User: How does this starting nanobody sit on its target, Stage V sporulation protein G from Clostridium?

Target: MEITNIKIIKNESILKNTNLKGFAAITIDGEFVVNGIRIIEGKRGIFLDFPSRKNKVGRYINVAFPISNEARKKIEDAVMKVYNDKKE

Nanobody: QLQLVESGGGLVQPGGSLRLSCEASGFTLSNYFNYWYRQAPGKQRELVAFIFDPGDILYADSVKGRFTISRDNAKNTVYLQMNSLRPEDTAIYYCVTWLPGRRTEEDYWGKGTPVTVSS

Predicted structure:
């Protein structure tokens, strides 16, 4: 699995007191896009919140996410490299 | 054929309102990141508003509370409602969509619609 493209839109607001730092989309193997990844500031640093959808009982369920530690680290490292290279 | 067509720009007095529209052809807007950028004379382009899903919206600080981005998926159209317009909002407004794997340049830009806020 190769991360072949990363798009990031940073939240540049200085007026917001929000944990939302931006949005990411990744392209896997040049063939498959995962949109709507949120970039969130947590107490232990920035993390990725993968896409979710509200089910019929009102609970949010992730619909696209890495299932192995290796895939998760690969995605997180790739996104964070691009995020840190962009001007805040 | 891929197309983004902006409309709704024009001349308006300070305090007035305009609604910009951007209709897409050849692809489904809701699959991609959609944004409005603007460029004033002598300035760099700046992000005005971003939408992916109705809850995934960002605004530039300079327009927050005055501008609203929205999308009508049935019409494949993204909108920018601009209220309480100020002379500093004068710019060419561009509809932009990120289209991975569809083009050499992945951000696809409309031709722009000019907005002038002046007495």
């Amino acid at each position: 699995m190769e991360i072949t493209n990363i798009k990031i839109i940073k939240n540049e607001s200085i007026l917001k007191n929000t944990n939302l730092k931006g949005f990411a989309a990744i392209t896997i193997d040049g063939e498959f896009v995962v949109n709507g990844i949120r970039i969130i500031e947590g107490k232990r640093g920035i993390f990725l919140d993968f896409p979710s959808r509200k089910n019929k009982v009102g609970r949010y369920i992730n619909v696209a996410f890495p299932i192995s530690n290796e895939a998760r680290k690969k995605i997180e490292d790739a996104v964070m490299k691009v995020y840190n290279d962009k001007k805040e | 054929q891929l197309q983004l067509v902006e409309s709704g720009g024009g001349l308006v007095q300070p305090g007035g309102s305009l609604r910009l529209s951007c209709e897409a052809s050849g692809f489904t807007l809701s699959n991609y990141f959609n944004y409005w950028y603007r460029q004033a004379p002598g300035k760099q382009r700046e992000l005005v508003a971003f939408i992916f899903d109705p809850g995934d919206i960002l605004y530039a600080d300079s327009v927050k509370g005055r501008f609203t981005i929205s999308r009508d998926n049935a019409k494949n159209t993204v909108y920018l409602q601009m209220n309480s317009l100020r002379p500093e909002d004068t710019a060419i407004y561009y509809c932009v969509t990120w289209l991975p794997g569809r083009r050499t340049e992945e951000d696809y830009w409309g031709k722009g619609t000019p907005v002038t806020v002046s007495s």

Expert: It lies across the target's strands. Binder Phe33, Phe50 and Trp98 cover a largely nonpolar patch formed by target Ile9, Phe23, Ala24, Ala25 and Val33. Binder Asp56 and Asp107 form salt bridges with target Arg38 and Lys7, respectively. Numbering is sequential along each chain, not by an antibody scheme. All structures and binding outcomes here are computed predictions, not measurements.

User: What happens with Phe33 to Ile in the binder's CDR1, plus Phe50 to Met and Phe52 to Ser in CDR2?

Expert: The mutant scores far below the start and cannot be placed reliably. The three rings it removes cover target residues including Ile9, Phe23 and Asn35, so lost aromatic packing is a likely cause, though no single substitution can be blamed.

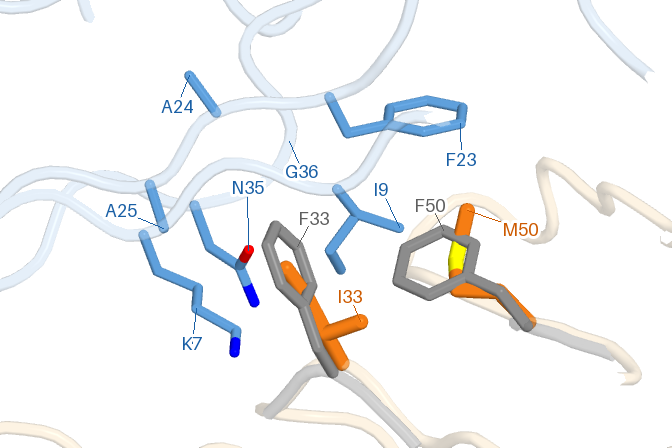
Phe33 to Ile and Phe50 to Met near target Ile9 and Phe23, with old side chains gray, new ones orange and target residues blue. The close-ups each come from a single predicted structure, whose polar contacts are dashed; the discussion ignores those that don't recur across predictions.

User: And Gly55 to Asp in CDR2?

Expert: It scores level with the start and is not kept. Glycine has no stable contact, and aspartate only grazes target Arg38 despite their opposite charges.

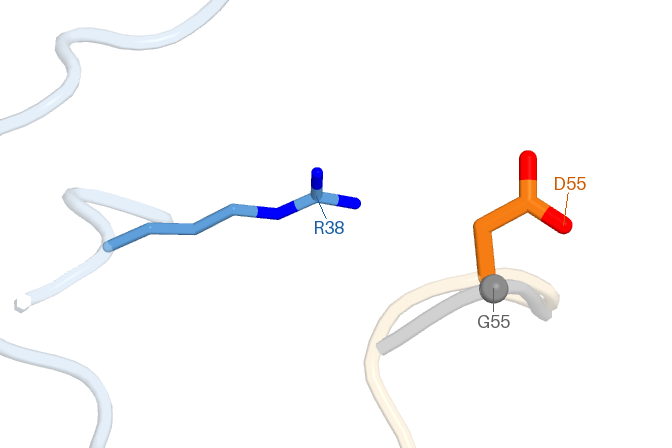
Gly55 to Asp beside target Arg38.

User: What about Phe50 to Tyr?

Expert: That is a predicted loss. Phe50 rests against target Ile9 and Phe23, where an added hydroxyl may be hard to accommodate, but the mutant has no dependable pose to confirm this.

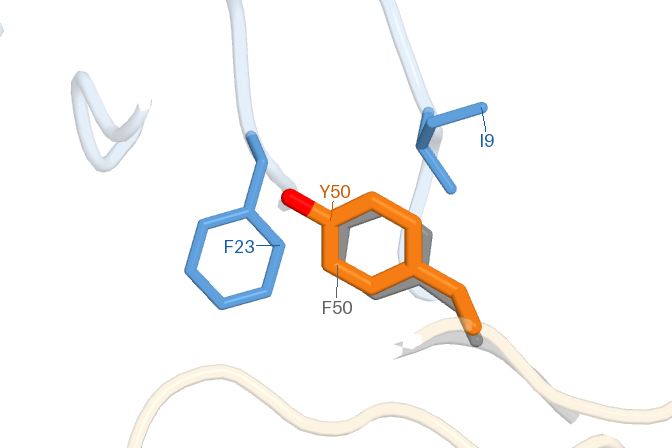
Phe50 to Tyr beside target Ile9 and Phe23.

User: Suppose Phe33 to Trp and Gly55 to Asp come with Glu105 to Ser in CDR3?

Expert: This mutant outperforms the start in silico and becomes the best design so far. Tryptophan's larger ring system keeps the old contacts, reaches target Ile8 and Phe23, and hydrogen-bonds to target Asn35. Binder Leu47 and Leu58 now meet target Ile9, and the binder's Gly101 backbone bonds to target Thr27, although hydrogen bonds to target Lys7 and Asn5 disappear. Asp55 and Ser105 only brush the target, which points to Trp33 without isolating it.

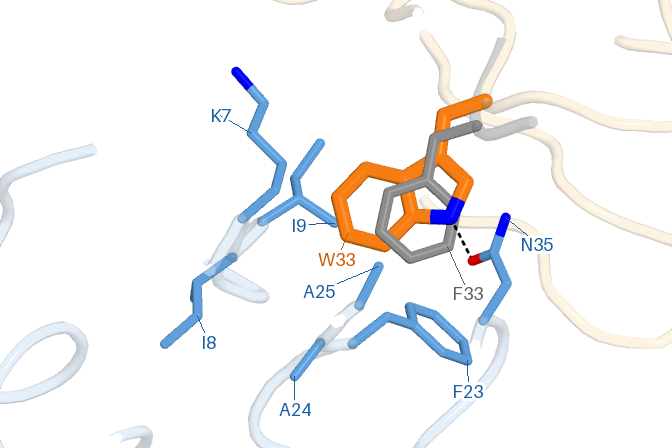
Phe33 to Trp among target Lys7, Ile9, Phe23 and Asn35.

User: From there, what does Trp33 to Ile do?

Expert: It brings a large predicted loss. The short, branched side chain hardly reaches the surface that tryptophan covers, and the new contacts from binder Leu47, Leu58 and Gly101 go too. Being hydrophobic is apparently not enough here.

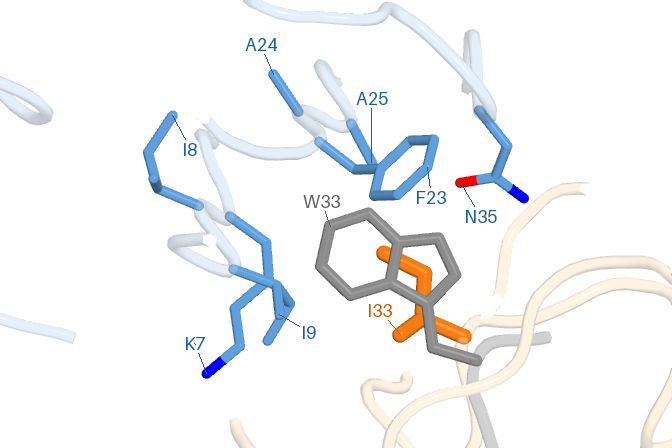
Trp33 to Ile facing target Lys7, Ile9, Ala25 and Asn35.

User: How about Arg103 to Tyr in CDR3?

Expert: Predicted binding is essentially unchanged, so arginine stays. Both residues lie against target Thr4, but tyrosine gives up a salt bridge to target Glu2, suggesting that this charge pair matters little.

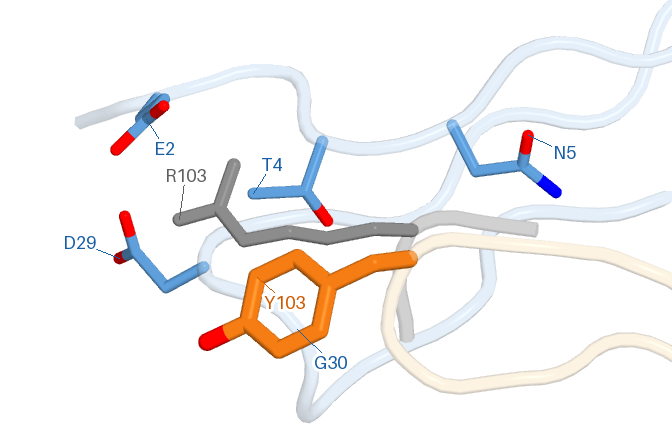
Arg103 to Tyr near target Glu2 and Thr4.

User: And Trp33 to Phe, the starting residue?

Expert: It scores below the best design so far, which isolates tryptophan's contribution. Phenylalanine still covers much of the patch, but it misses target Ile8 and has no ring NH to offer target Asn35.

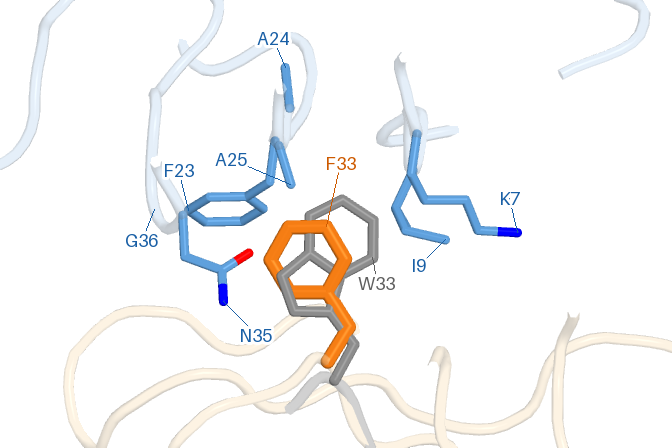
Trp33 to Phe against target Ile9, Phe23 and Asn35.

User: What does Leu58 to Asp in CDR2 give?

Expert: A large predicted loss, with no trustworthy pose. Leucine sits against target Ile9, Asn11 and Phe23, and burying a carboxylate on that mostly greasy surface is probably costly.

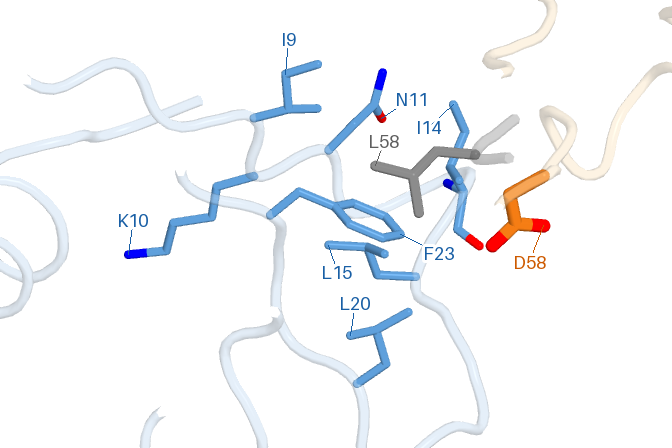
Leu58 to Asp near target Ile9, Asn11 and Phe23.

User: And Asp107 to Gly in CDR3?

Expert: The mutant falls far below the best design so far, and its placement is uncertain. Glycine cannot make aspartate's salt bridge to target Lys7, which may be an anchor, and it could also loosen the loop.

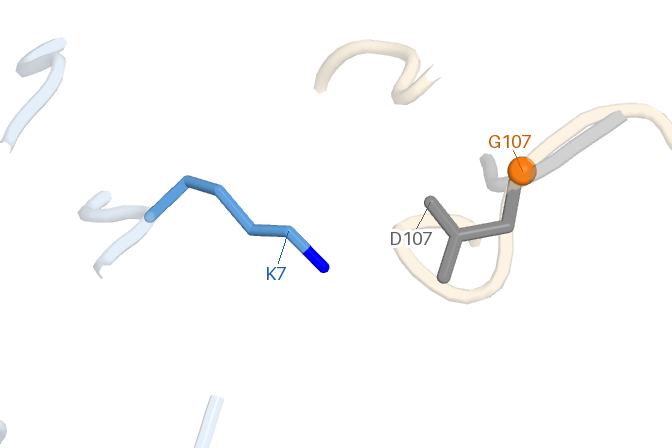
Asp107 to Gly near target Lys7, with the mutant laid onto the earlier design's pose.

User: What if Phe52 to Tyr, Asp55 to Ala and Asp107 to Glu are combined?

Expert: They underperform in silico. Tyr52 still meets target Asn35 and Gly36, Glu107 keeps the bridge to target Lys7, and Ala55 loses only a faint touch on target Arg38. Elsewhere, binder Leu47 and Leu58 leave target Ile9 and binder Gly101 loses its hydrogen bond. The fit may shift subtly, but the responsible substitution is unclear.

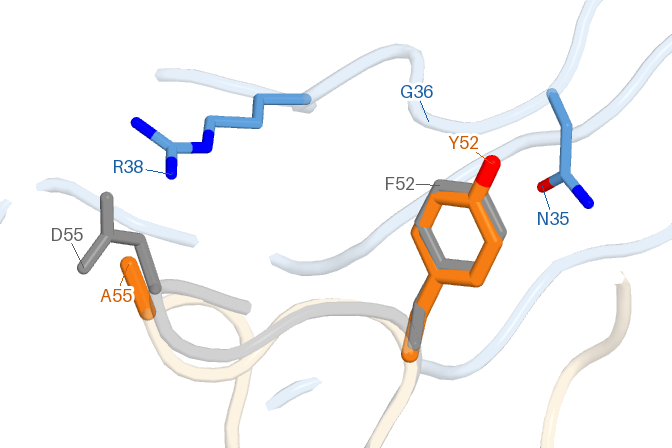
Phe52 to Tyr and Asp55 to Ala near target Asn35, Gly36 and Arg38.

User: How does Trp33 to Met fare?

Expert: It is a predicted loss. Methionine reaches target Phe23, Ala24 and Ala25 but lets go of Lys7, Ile8, Ile9 and Asn35. A thin, flexible chain seems a poor replacement for a broad ring.

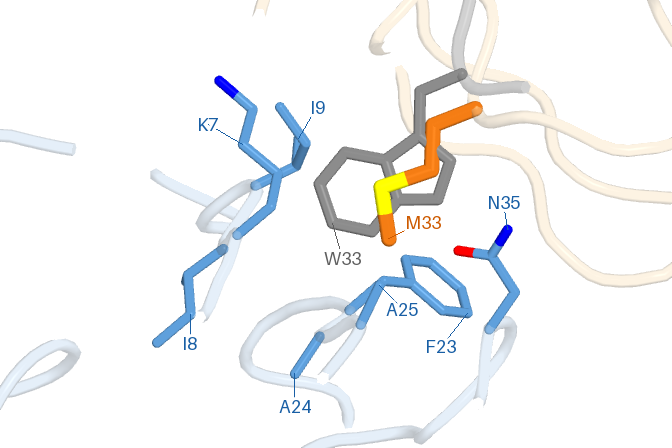
Trp33 to Met beside target Phe23, Ala24 and Ala25.

User: What about Asp56 to His in CDR2?

Expert: A predicted gain makes this the best design so far. Histidine gives up the salt bridge but lies against target Phe23, Gly36 and Arg38, and hydrogen-bonds to the Gly36 backbone. The backbone of binder Asp55 also bonds to target Arg38. Close packing with a well-placed polar group appears to be worth more here than the charge pair.

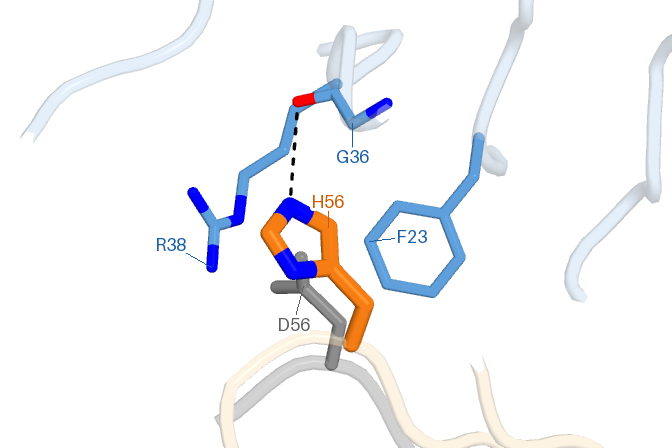
Asp56 to His among target Phe23, Gly36 and Arg38.

User: And His56 to Met, with Gly101 to Thr and Thr104 to Arg in CDR3?

Expert: That mutant scores below the best design so far. Methionine keeps histidine's packing partners but lacks its bond to target Gly36. CDR3 also loses contacts, including those with target Thr27, Thr4 and Glu2. New links to target Arg38 and Asn5 apparently do not compensate, and either loop could be responsible.

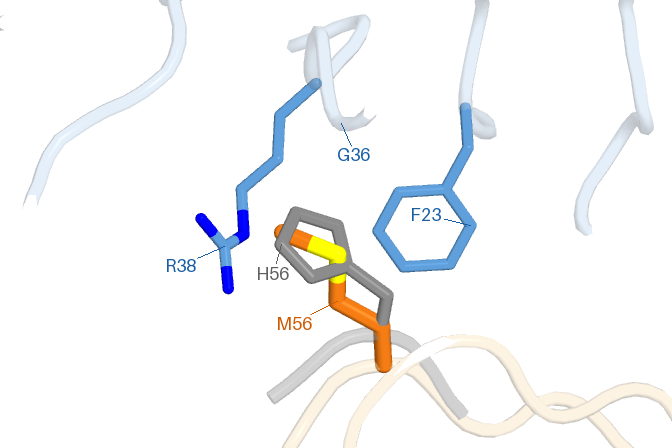
His56 to Met among target Phe23, Gly36 and Arg38.

User: What does Tyr32 to Asn in CDR1 do?

Expert: It outperforms the best design so far in silico and is carried forward. Neither residue makes lasting contact with the target. Next door, the backbone of binder Asn31 gains a hydrogen bond to target Asn35, while binder Trp33 stops packing against that residue. The benefit may be indirect, through the loop's shape.

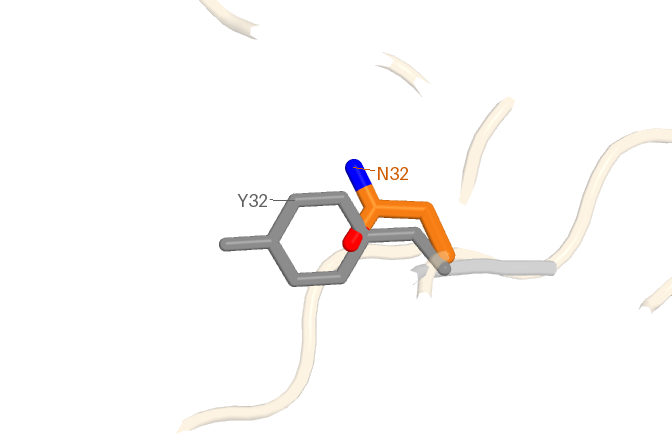
Tyr32 to Asn, with no target residue near enough to draw.

User: How about Leu58 to Val, with Arg102 to Leu and Ser105 to Asp in CDR3?

Expert: The predicted loss is large. The shorter valine no longer reaches target Ile9. Leu102 drops arginine's contact with target Gly30 and its salt bridge to target Glu31, Asp105 loses serine's hydrogen bond to target Asn5, and binder Arg103 disengages too. Any of these could contribute.

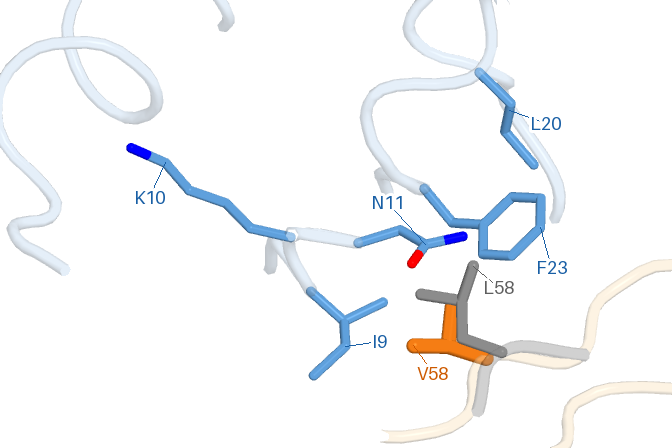
Leu58 to Val near target Ile9, Asn11 and Phe23.

User: And Pro100 to Tyr, Thr104 to Ile and Ser105 to His, all in CDR3?

Expert: Together they underperform in silico. Tyr100 stays on target Val33 and adds a hydrogen bond to target Asn35. However, His105 trades a hydrogen bond to target Asn5 for packing, Ile104 makes no stable contact, and binder Arg102 and Arg103 lose contacts. Removing proline's rigidity may also unsettle the loop.

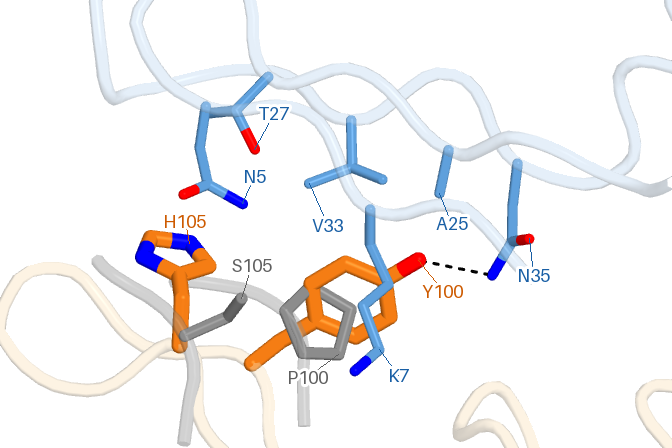
Pro100 to Tyr and Ser105 to His near target Asn5, Val33 and Asn35.

User: What about Ser30 to Asp in CDR1, with Leu99 to Ile and Thr104 to Gly in CDR3?

Expert: This mutant scores above the best design so far and replaces it. The contacts do not explain why. Binder positions 30 and 99 have no firm hold on the target before or after, position 104 still just skims target Asn5, and binder Arg103 loses its bridge to target Glu2.

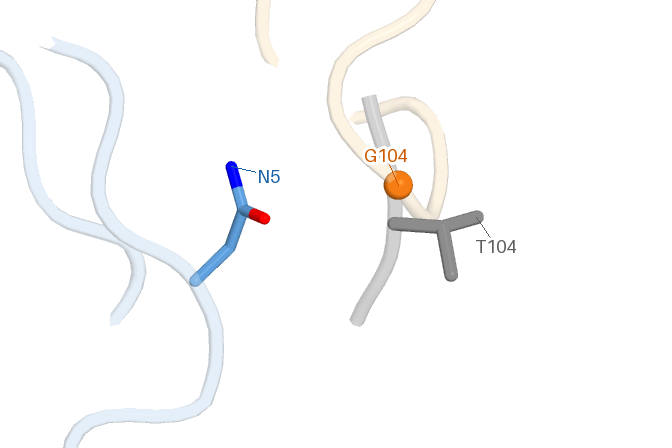
Thr104 to Gly beside target Asn5.

User: Which design is best overall?

Expert: That one, which scores far above the start and has a confidently predicted interface. It carries Ser30 to Asp, Tyr32 to Asn, Phe33 to Trp, Gly55 to Asp, Asp56 to His, Leu99 to Ile, Thr104 to Gly and Glu105 to Ser.

Its sequence: QLQLVESGGGLVQPGGSLRLSCEASGFTLDNNWNYWYRQAPGKQRELVAFIFDPDHILYADSVKGRFTISRDNAKNTVYLQMNSLRPEDTAIYYCVTWIPGRRGSEDYWGKGTPVTVSS

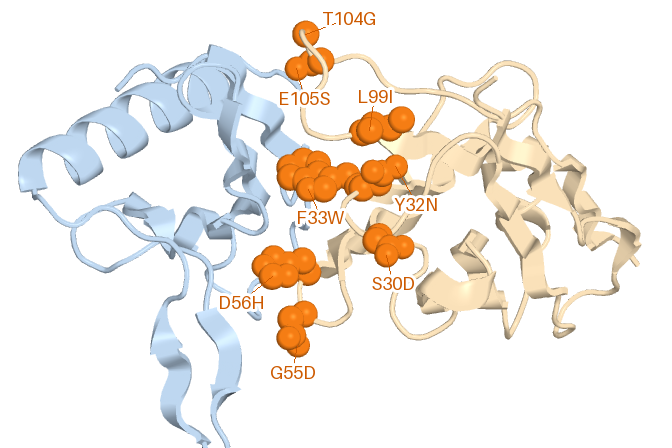
The whole final complex, with the target pale blue, the binder pale orange and side chains that differ from the start as orange spheres.

User: So what does this target want from a binder?

Expert: The predictions favor broad nonpolar cover of target Ile9, Phe23, Ala24 and Ala25, with hydrogen bonds and a salt bridge around it. Binder position 33 does best with tryptophan, which spans that patch and bonds to target Asn35, supported by binder Phe50 and Leu58. At binder position 56 they favor histidine, which both packs and bonds to the target's Gly36 backbone, and at 107 an aspartate facing target Lys7. Just off the interface, asparagine is preferred to tyrosine at binder position 32.

They argue against smaller side chains at binder position 33, a hydroxyl at 50, a negative charge at 58 and removing the acid at 107. Not every salt bridge needs preserving, since those to target Glu2 and Arg38 can go without a predicted loss.